A tyrosine on one helix of the target, a transposase-like protein from Methanobrevibacter arboriphilus, offers a binder both an aromatic ring for packing and a hydroxyl for hydrogen bonding. The binder is a 79-residue minibinder that meets this site with two helices. All structures and changes in binding described here come from computation, not measurement.

Target sequence: MLANTKNERNIEFLINKYKTKQPGEKWDKKREKENGKGAWNMKQKIRIAQIMMGRLNIKGKDKERVIRIIKDIDDFKQICANCSNEKIIAVICFYIMKINNTSIKIEDYKVFIENKLNEKSCLTIITKICNYYQTKTIIL

Starting binder: HSKSSSSGSSSRERRELRERLAELELFAAFLKEILRDLRERLRKDPGNRQVRAQIRSMSNFLASVRIQIIIVKARLKAA

Computed backbone of the complex, before any changes:
Amino acid sequence: MLANTKNERNIEFLINKYKTKQPGEKWDKKREKENGKGAWNMKQKIRIAQIMMGRLNIKGKDKERVIRIIKDIDDFKQICANCSNEKIIAVICFYIMKINNTSIKIEDYKVFIENKLNEKSCLTIITKICNYYQTKTIIL
Amino acid sequence: HSKSSSSGSSSRERRELRERLAELELFAAFLKEILRDLRERLRKDPGNRQVRAQIRSMSNFLASVRIQIIIVKARLKAA
Repeated sequence: MLANTKNERNIEFLINKYKTKQPGEKWDKKREKENGKGAWNMKQKIRIAQIMMGRLNIKGKDKERVIRIIKDIDDFKQICANCSNEKIIAVICFYIMKINNTSIKIEDYKVFIENKLNEKSCLTIITKICNYYQTKTIIL
Repeated sequence: HSKSSSSGSSSRERRELRERLAELELFAAFLKEILRDLRERLRKDPGNRQVRAQIRSMSNFLASVRIQIIIVKARLKAA
């Protein structure tokens, strides 16, 4: 009961946010909706990452590194159109952890098993992230 | 104190270069781990042409990142 009421309040908030006109604006409803949706989607990715990093005990500068990579990738669909946000974020977490301890295994962590990671899919996704960085000249 | 006598634009340039160097170093470490895993995969499956091509691609990318690290380090010495 209470969860349904909270969801109704969140929906009403979003409706009101889109209804509000800005002073002196020629409001582009598509562009405003896309910008608002983009910011909301990034918040959800960061929230997913924070929960996942808590479960993986990723802290300090490694936490900042995971978040930085997520922010550098504007659209996760360019990495893997058929992958959940959770799966892509899990691969990022796994490789940040491997920098500190190269001997970790996917099967030792429930988070990675839950997100259906295996060695092949993990390598496929991380290679696509690196190709994204190269193509977008983010690091070069 | 020597900080207050430092050039403001030189201090900002050095900070930005150090931040870029840290990012490049992280990404180089990232690529090294990826290459280690790809080479282990190829050892288990030596005929895998896709893994071999990925190793070649990631090795070239790492070489490019290492060149950028050298350039940024040189700029830090000059700044």

The tyrosine is Tyr95. The site also includes the target's basic Arg65, Arg68 and Lys98, a nonpolar surface formed by Ile99, Leu123, Ile126 and Cys130, and a tail ending in Ile139 and Leu140. Each trial modifies the best design so far, called the parent sequence.

## Trial 1: positions 26, 34 and 68

Variant L26F/I34V/Q68N is predicted to be an improved binder. On the binder's first helix, Leu26 touches only target Arg65, whereas Phe26 also reaches Ile69, Ile96 and Ile99, plausibly burying more nonpolar surface. Val34 keeps the contacts with target Tyr95 and Ile126, and Asn68, on the second helix, settles against target Leu140. All three substitutions are carried forward, their individual contributions unresolved.

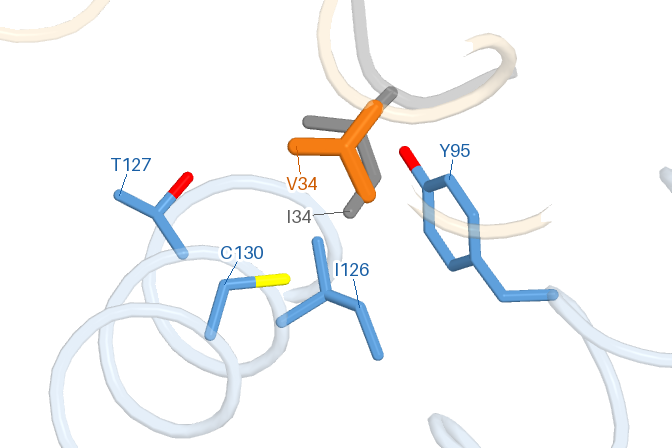
I34V beside target Tyr95 and Ile126, with the old side chain gray, the new one orange and target residues blue. Dashes in these pictures mark polar contacts in a single prediction; the description keeps to bonds found in a majority of the models.

## Trial 2: positions 20, 33 and 38

For R20M/E33K/L38D, the prediction is a major setback. Met20 loses the arginine's hydrogen bond to the backbone of target Ile139. Lys33 still bonds to target Thr102 but leaves Tyr95 and Lys98, while Asp38 sets a charge against nonpolar target Leu123. Any of these could be costly, and the parent sequence stands.

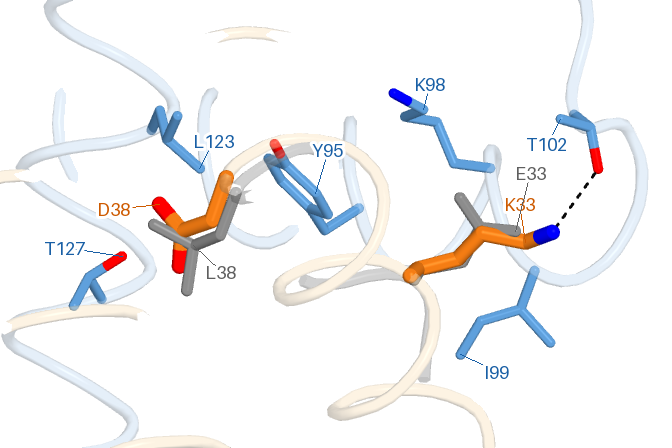
E33K and L38D with target Tyr95, Lys98, Thr102 and Leu123.

## Trial 3: positions 33, 34 and 38

Following E33R/V34I/L38I, the modelled complex is much less stable. Arg33 gives up the hydrogen bond to target Thr102 and brings positive charge close to Lys98. Both new isoleucines preserve their predecessors' contacts, so repulsion at position 33 is a reasonable suspect, though an unproven one.

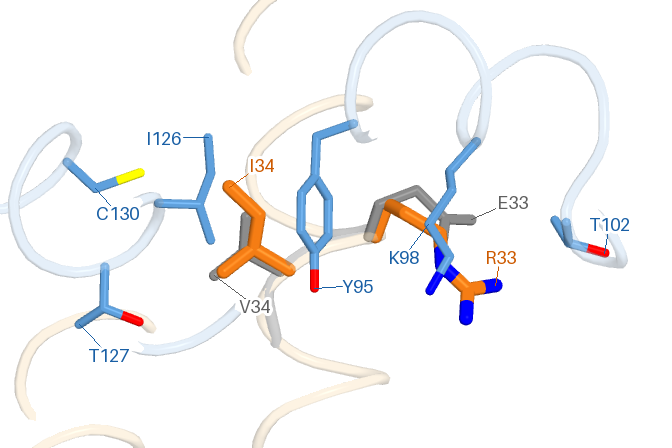
E33R and V34I near target Tyr95, Lys98 and Ile126, with the old binder laid onto the new pose.

## Trial 4: positions 20, 33 and 65

Variant R20F/E33W/V65M is expected to be a compromised binder. Phe20 cannot hydrogen-bond to target Ile139 through its side chain, and Trp33 covers the glutamate's neighbors without bonding to target Thr102. Binder Met65 only grazes the target. The pose also shifts, which makes the loss hard to assign.

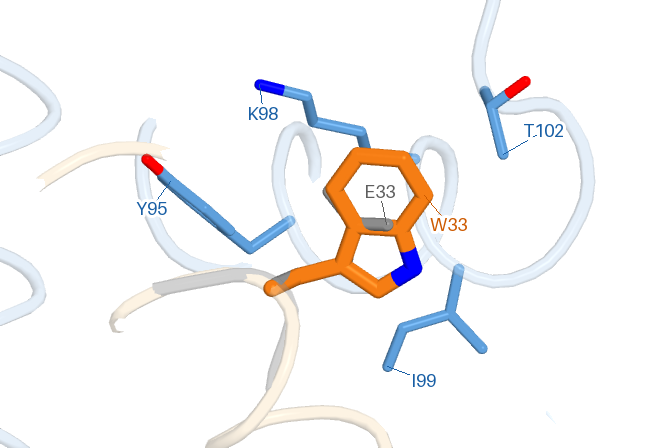
E33W among target Tyr95, Lys98, Ile99 and Thr102, with the old binder laid onto the new pose.

## Trial 5: positions 24, 61 and 68

L24F/F61R/N68Q amounts to a large predicted setback. Phe61, on the second helix, lies against target Tyr133, Gln134 and Leu140, but Arg61 retains only Gln134. Neither Phe24 nor Gln68 of the binder makes a lasting contact. Hold on the target's largely nonpolar tail appears to loosen.

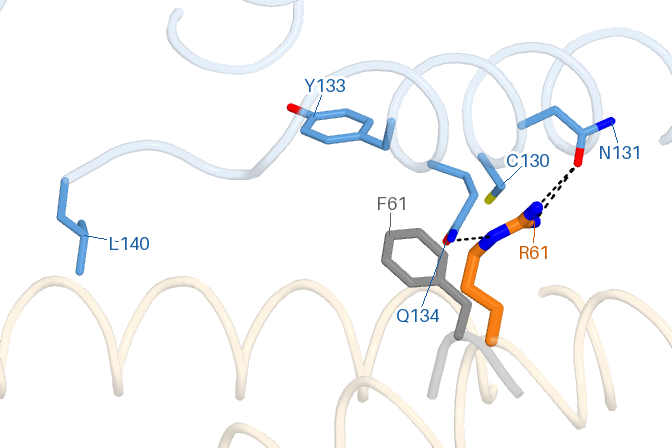
F61R with target Tyr133, Gln134 and Leu140.

## Trial 6: positions 22, 37 and 61

With A22V/D37L/F61H, computed stability falls sharply. No reliable pose emerges, so only the old contacts offer clues. Binder Ala22 is peripheral, but Asp37 hydrogen-bonds to target Tyr95 and forms a salt bridge with Lys98, neither of which leucine can do. Histidine is also smaller and more polar than the phenylalanine it replaces.

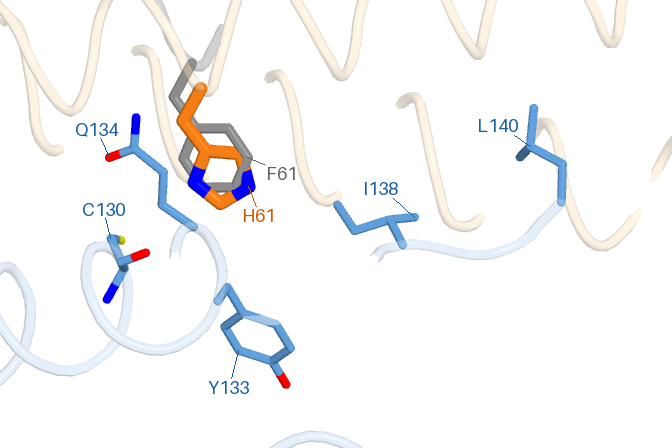
F61H with target Tyr133, Gln134 and Leu140.

## Trial 7: positions 26, 33 and 38

Variant F26M/E33Y/L38K is predicted to be a severely compromised binder. Its placement on the target is too uncertain to read. The substitutions remove the ring lying against target Ile69, Ile96 and Ile99, the carboxylate beside Lys98, and the leucine that meets Leu123.

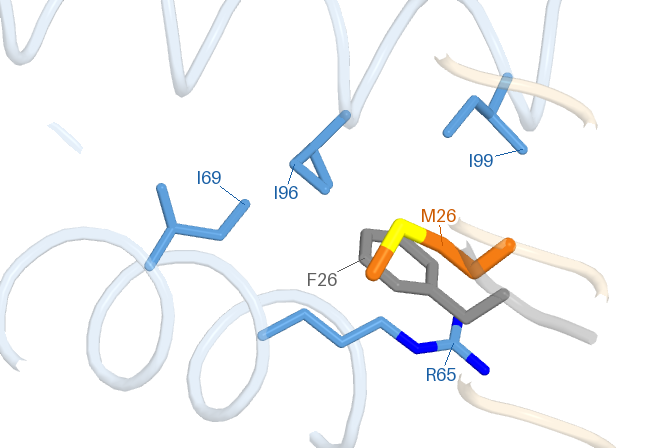
F26M with target Arg65, Ile69, Ile96 and Ile99.

## Trial 8: positions 36 and 38

The computed result for R36W/L38V is a setback. Arg36 hydrogen-bonds to target Thr102, whereas Trp36 finds no steady partner, and binder Glu33 loses its own bond to that threonine. The shorter Val38 still reaches target Leu123. Weaker polar contact, thinner packing or both may be responsible.

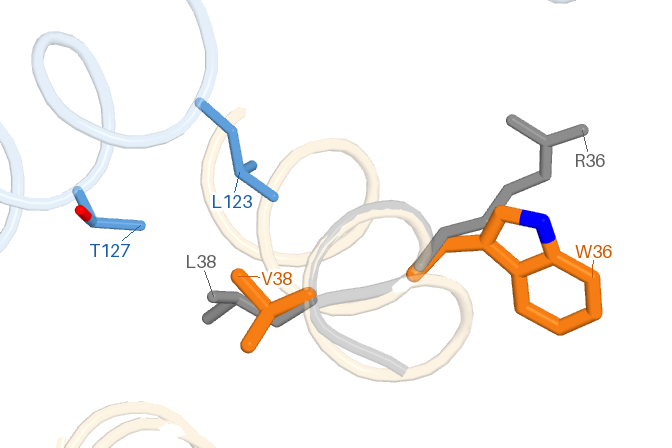
L38V and R36W with target Leu123 and Thr127, the old binder laid onto the new pose.

## Trial 9: positions 37 and 61

Following D37F/F61M, the complex is expected to be far less stable, and no dependable pose is found. Phenylalanine cannot reproduce the aspartate's bonds to target Tyr95 and Lys98, and methionine lacks the flat ring that lies against Tyr133. As in trial 6, the two positions change together and their effects cannot be separated.

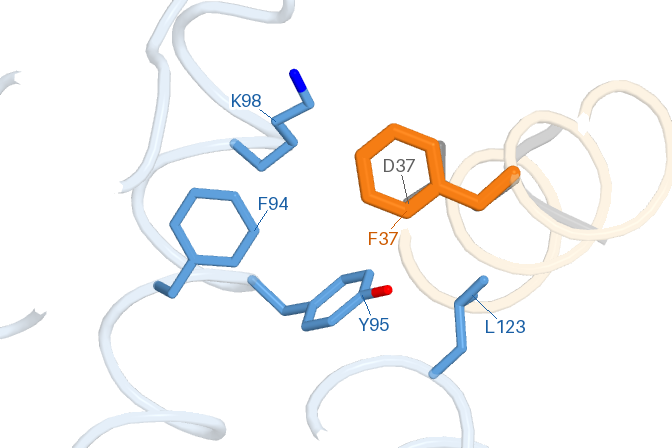
D37F with target Tyr95, Lys98 and Leu123.

## Trial 10: positions 23 and 30

Variant E23D/F30M is modelled as an improved binder. Glu23 pairs with target Arg68 alone, whereas the shorter Asp23 bridges both Arg65 and Arg68 and touches Ile139. Met30 keeps target Tyr95, Ile99 and Ile126 but relinquishes Ile69, Ile96 and Cys130. The backbone of binder Ala22 gains a hydrogen bond to target Arg65. Better charge pairing may account for the gain, and both substitutions enter the parent sequence.

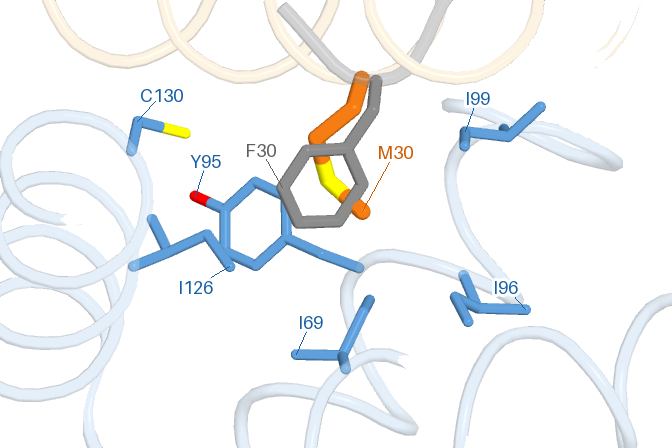
F30M with target Ile69, Tyr95, Ile96, Ile99, Ile126 and Cys130.

## Trial 11: positions 27 and 34

F27Y/V34P registers as a predicted setback. Tyr27 trades the phenylalanine's partners, target Tyr133 and Ile139, for Ile69 and Leu140. Pro34 keeps target Tyr95 but loses Ile126. Proline lacks the amide hydrogen that a helix needs, so local distortion may contribute.

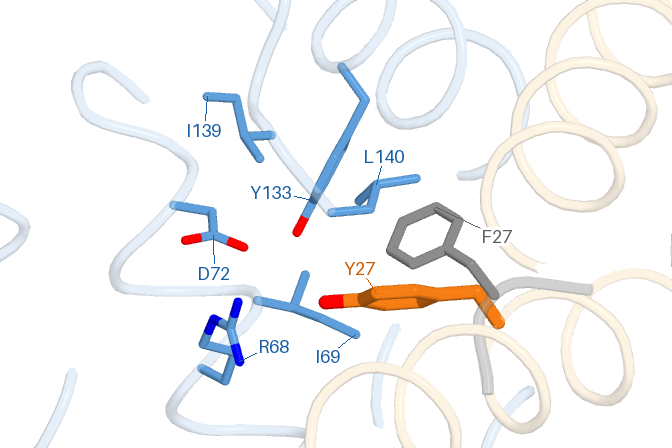
F27Y with target Ile69, Tyr133, Ile139 and Leu140.

## Trial 12: positions 26 and 61

After F26Y/F61W, the modelled complex is less stable. Tyr26 loses target Ile69, while Trp61 gains Cys130 but loses Ile139. Binder Arg20 also releases the backbone of target Ile139. Both positions remain aromatic, which suggests that ring size or polarity matters at one or both.

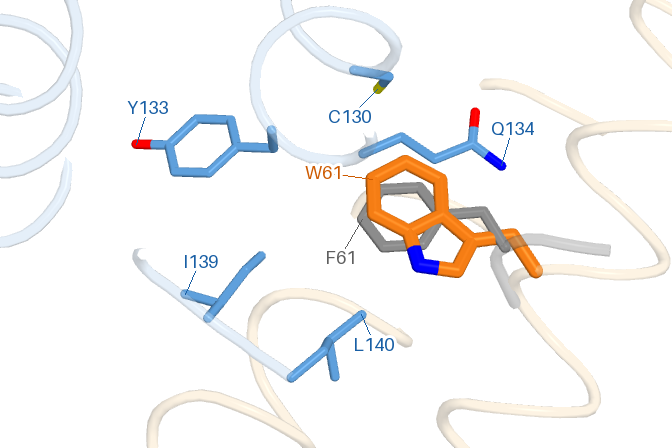
F61W with target Cys130, Tyr133, Gln134, Ile139 and Leu140.

## Trial 13: positions 33 and 58

Variant E33Q/M58I is predicted to bind about as well as the parent sequence. Gln33 preserves the hydrogen bond to target Thr102 and the packing against Tyr95 and Lys98, so a negative charge seems dispensable here. Ile58 moves from target Cys130 and Asn131 to Thr127. Neither substitution is retained.

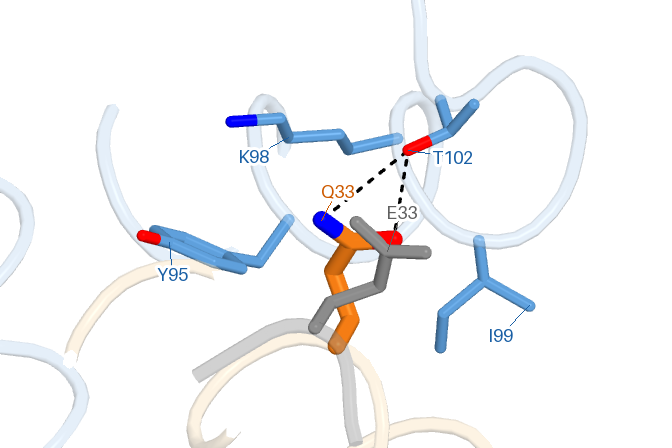
E33Q with target Tyr95, Lys98, Ile99 and Thr102.

## Trial 14: positions 27, 33 and 38

For F27K/E33Y/L38E, computation indicates a severe setback. Lys27 keeps target Tyr133 but loses Ile139, Tyr33 makes no hydrogen bond to Thr102, and Glu38 puts a charge against Leu123. Binder Asp23 also loses its salt bridge with target Arg65. Charges in place of nonpolar side chains probably suit this surface poorly.

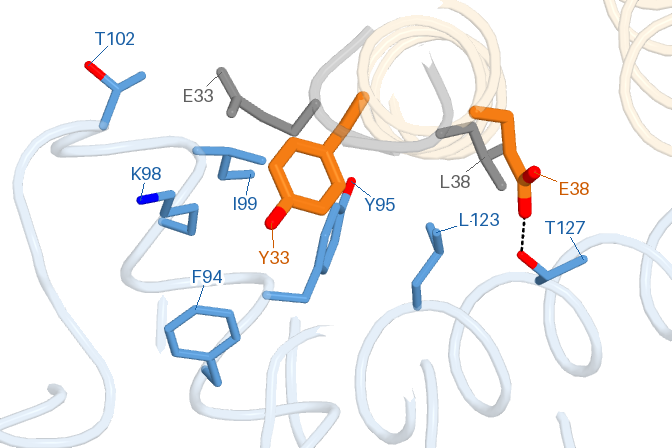
E33Y and L38E with target Tyr95, Lys98, Thr102 and Leu123.

## Trial 15: positions 34 and 37

Following V34S/D37Q, the predicted complex is much less stable. The small, polar Ser34 only brushes target Tyr95 and Ile126. Gln37 still hydrogen-bonds to Tyr95 but cannot form the salt bridge with target Lys98, which now has binder Arg36 nearby. Both of the binder's hydrogen bonds to target Thr102 disappear. Lost packing and lost charge pairing may compound each other.

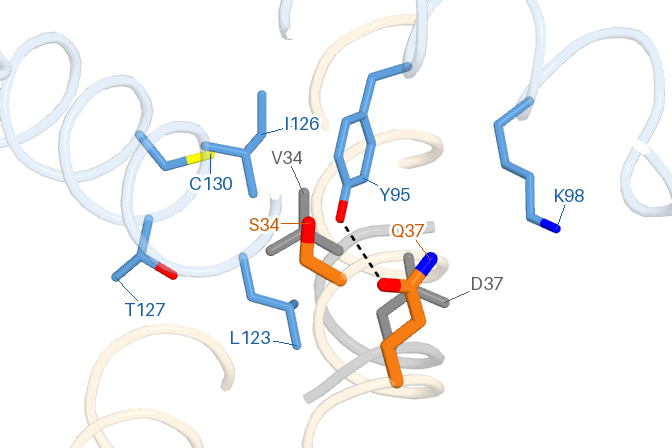
D37Q and V34S with target Tyr95, Lys98, Leu123 and Ile126.

## Trial 16: positions 20 and 41

Variant R20W/R41K is computed to be roughly equivalent to the parent sequence. Tryptophan, like arginine, carries a side-chain hydrogen-bond donor, and Trp20 maintains the bond to the backbone of target Ile139. Arg41 sits near the like charge of target Lys120, whereas Lys41 rests against Leu123, with no evident net benefit. The parent sequence is kept.

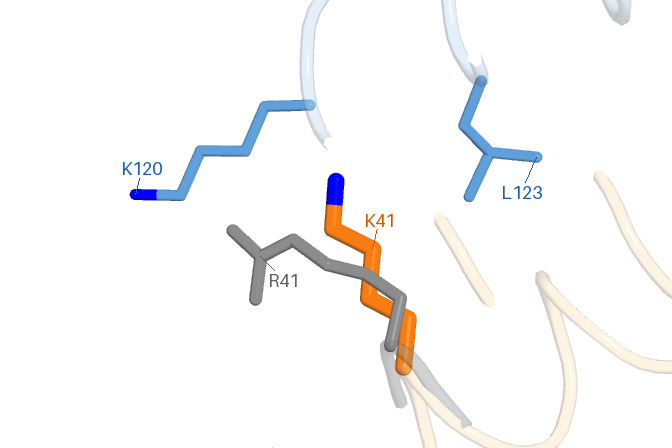
R41K with target Lys120 and Leu123.

## What the target asks of a binder

The best design is that of trial 10, which combines L26F/I34V/Q68N with E23D/F30M. It is predicted to bind far better than the starting binder, with a confidently modelled interface.

Final binder: HSKSSSSGSSSRERRELRERLADLEFFAAMLKEVLRDLRERLRKDPGNRQVRAQIRSMSNFLASVRINIIIVKARLKAA

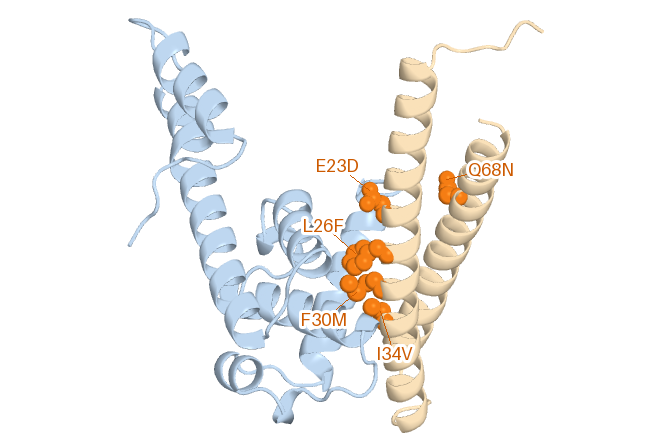
The final complex, with the target pale blue, the binder pale orange and side chains that differ from the start as orange spheres.

Because substitutions come in groups, the preferences at single positions are inferences. Along the binder's first helix, the predictions favor nonpolar side chains: Phe26 against the target's isoleucines, Phe27 against Tyr133 and Ile139, Met30 and Val34 against Tyr95 and Ile126, and Leu38 against Leu123. From the second helix, they favor Phe61 beside the target's tail.

Around this core, they favor Asp37 for target Tyr95 and Lys98, and Asp23 for target Arg65 and Arg68. Glutamate or glutamine at 33, together with Arg36, suits target Thr102, and a hydrogen-bond donor at 20 suits the backbone of Ile139.

The features to avoid are those of the variants predicted to bind less well: basic or aromatic residues at 33, loss of the carboxylate at 37, charge at 27, 38 or 61, proline or serine at 34, and tyrosine or tryptophan in place of the interface phenylalanines.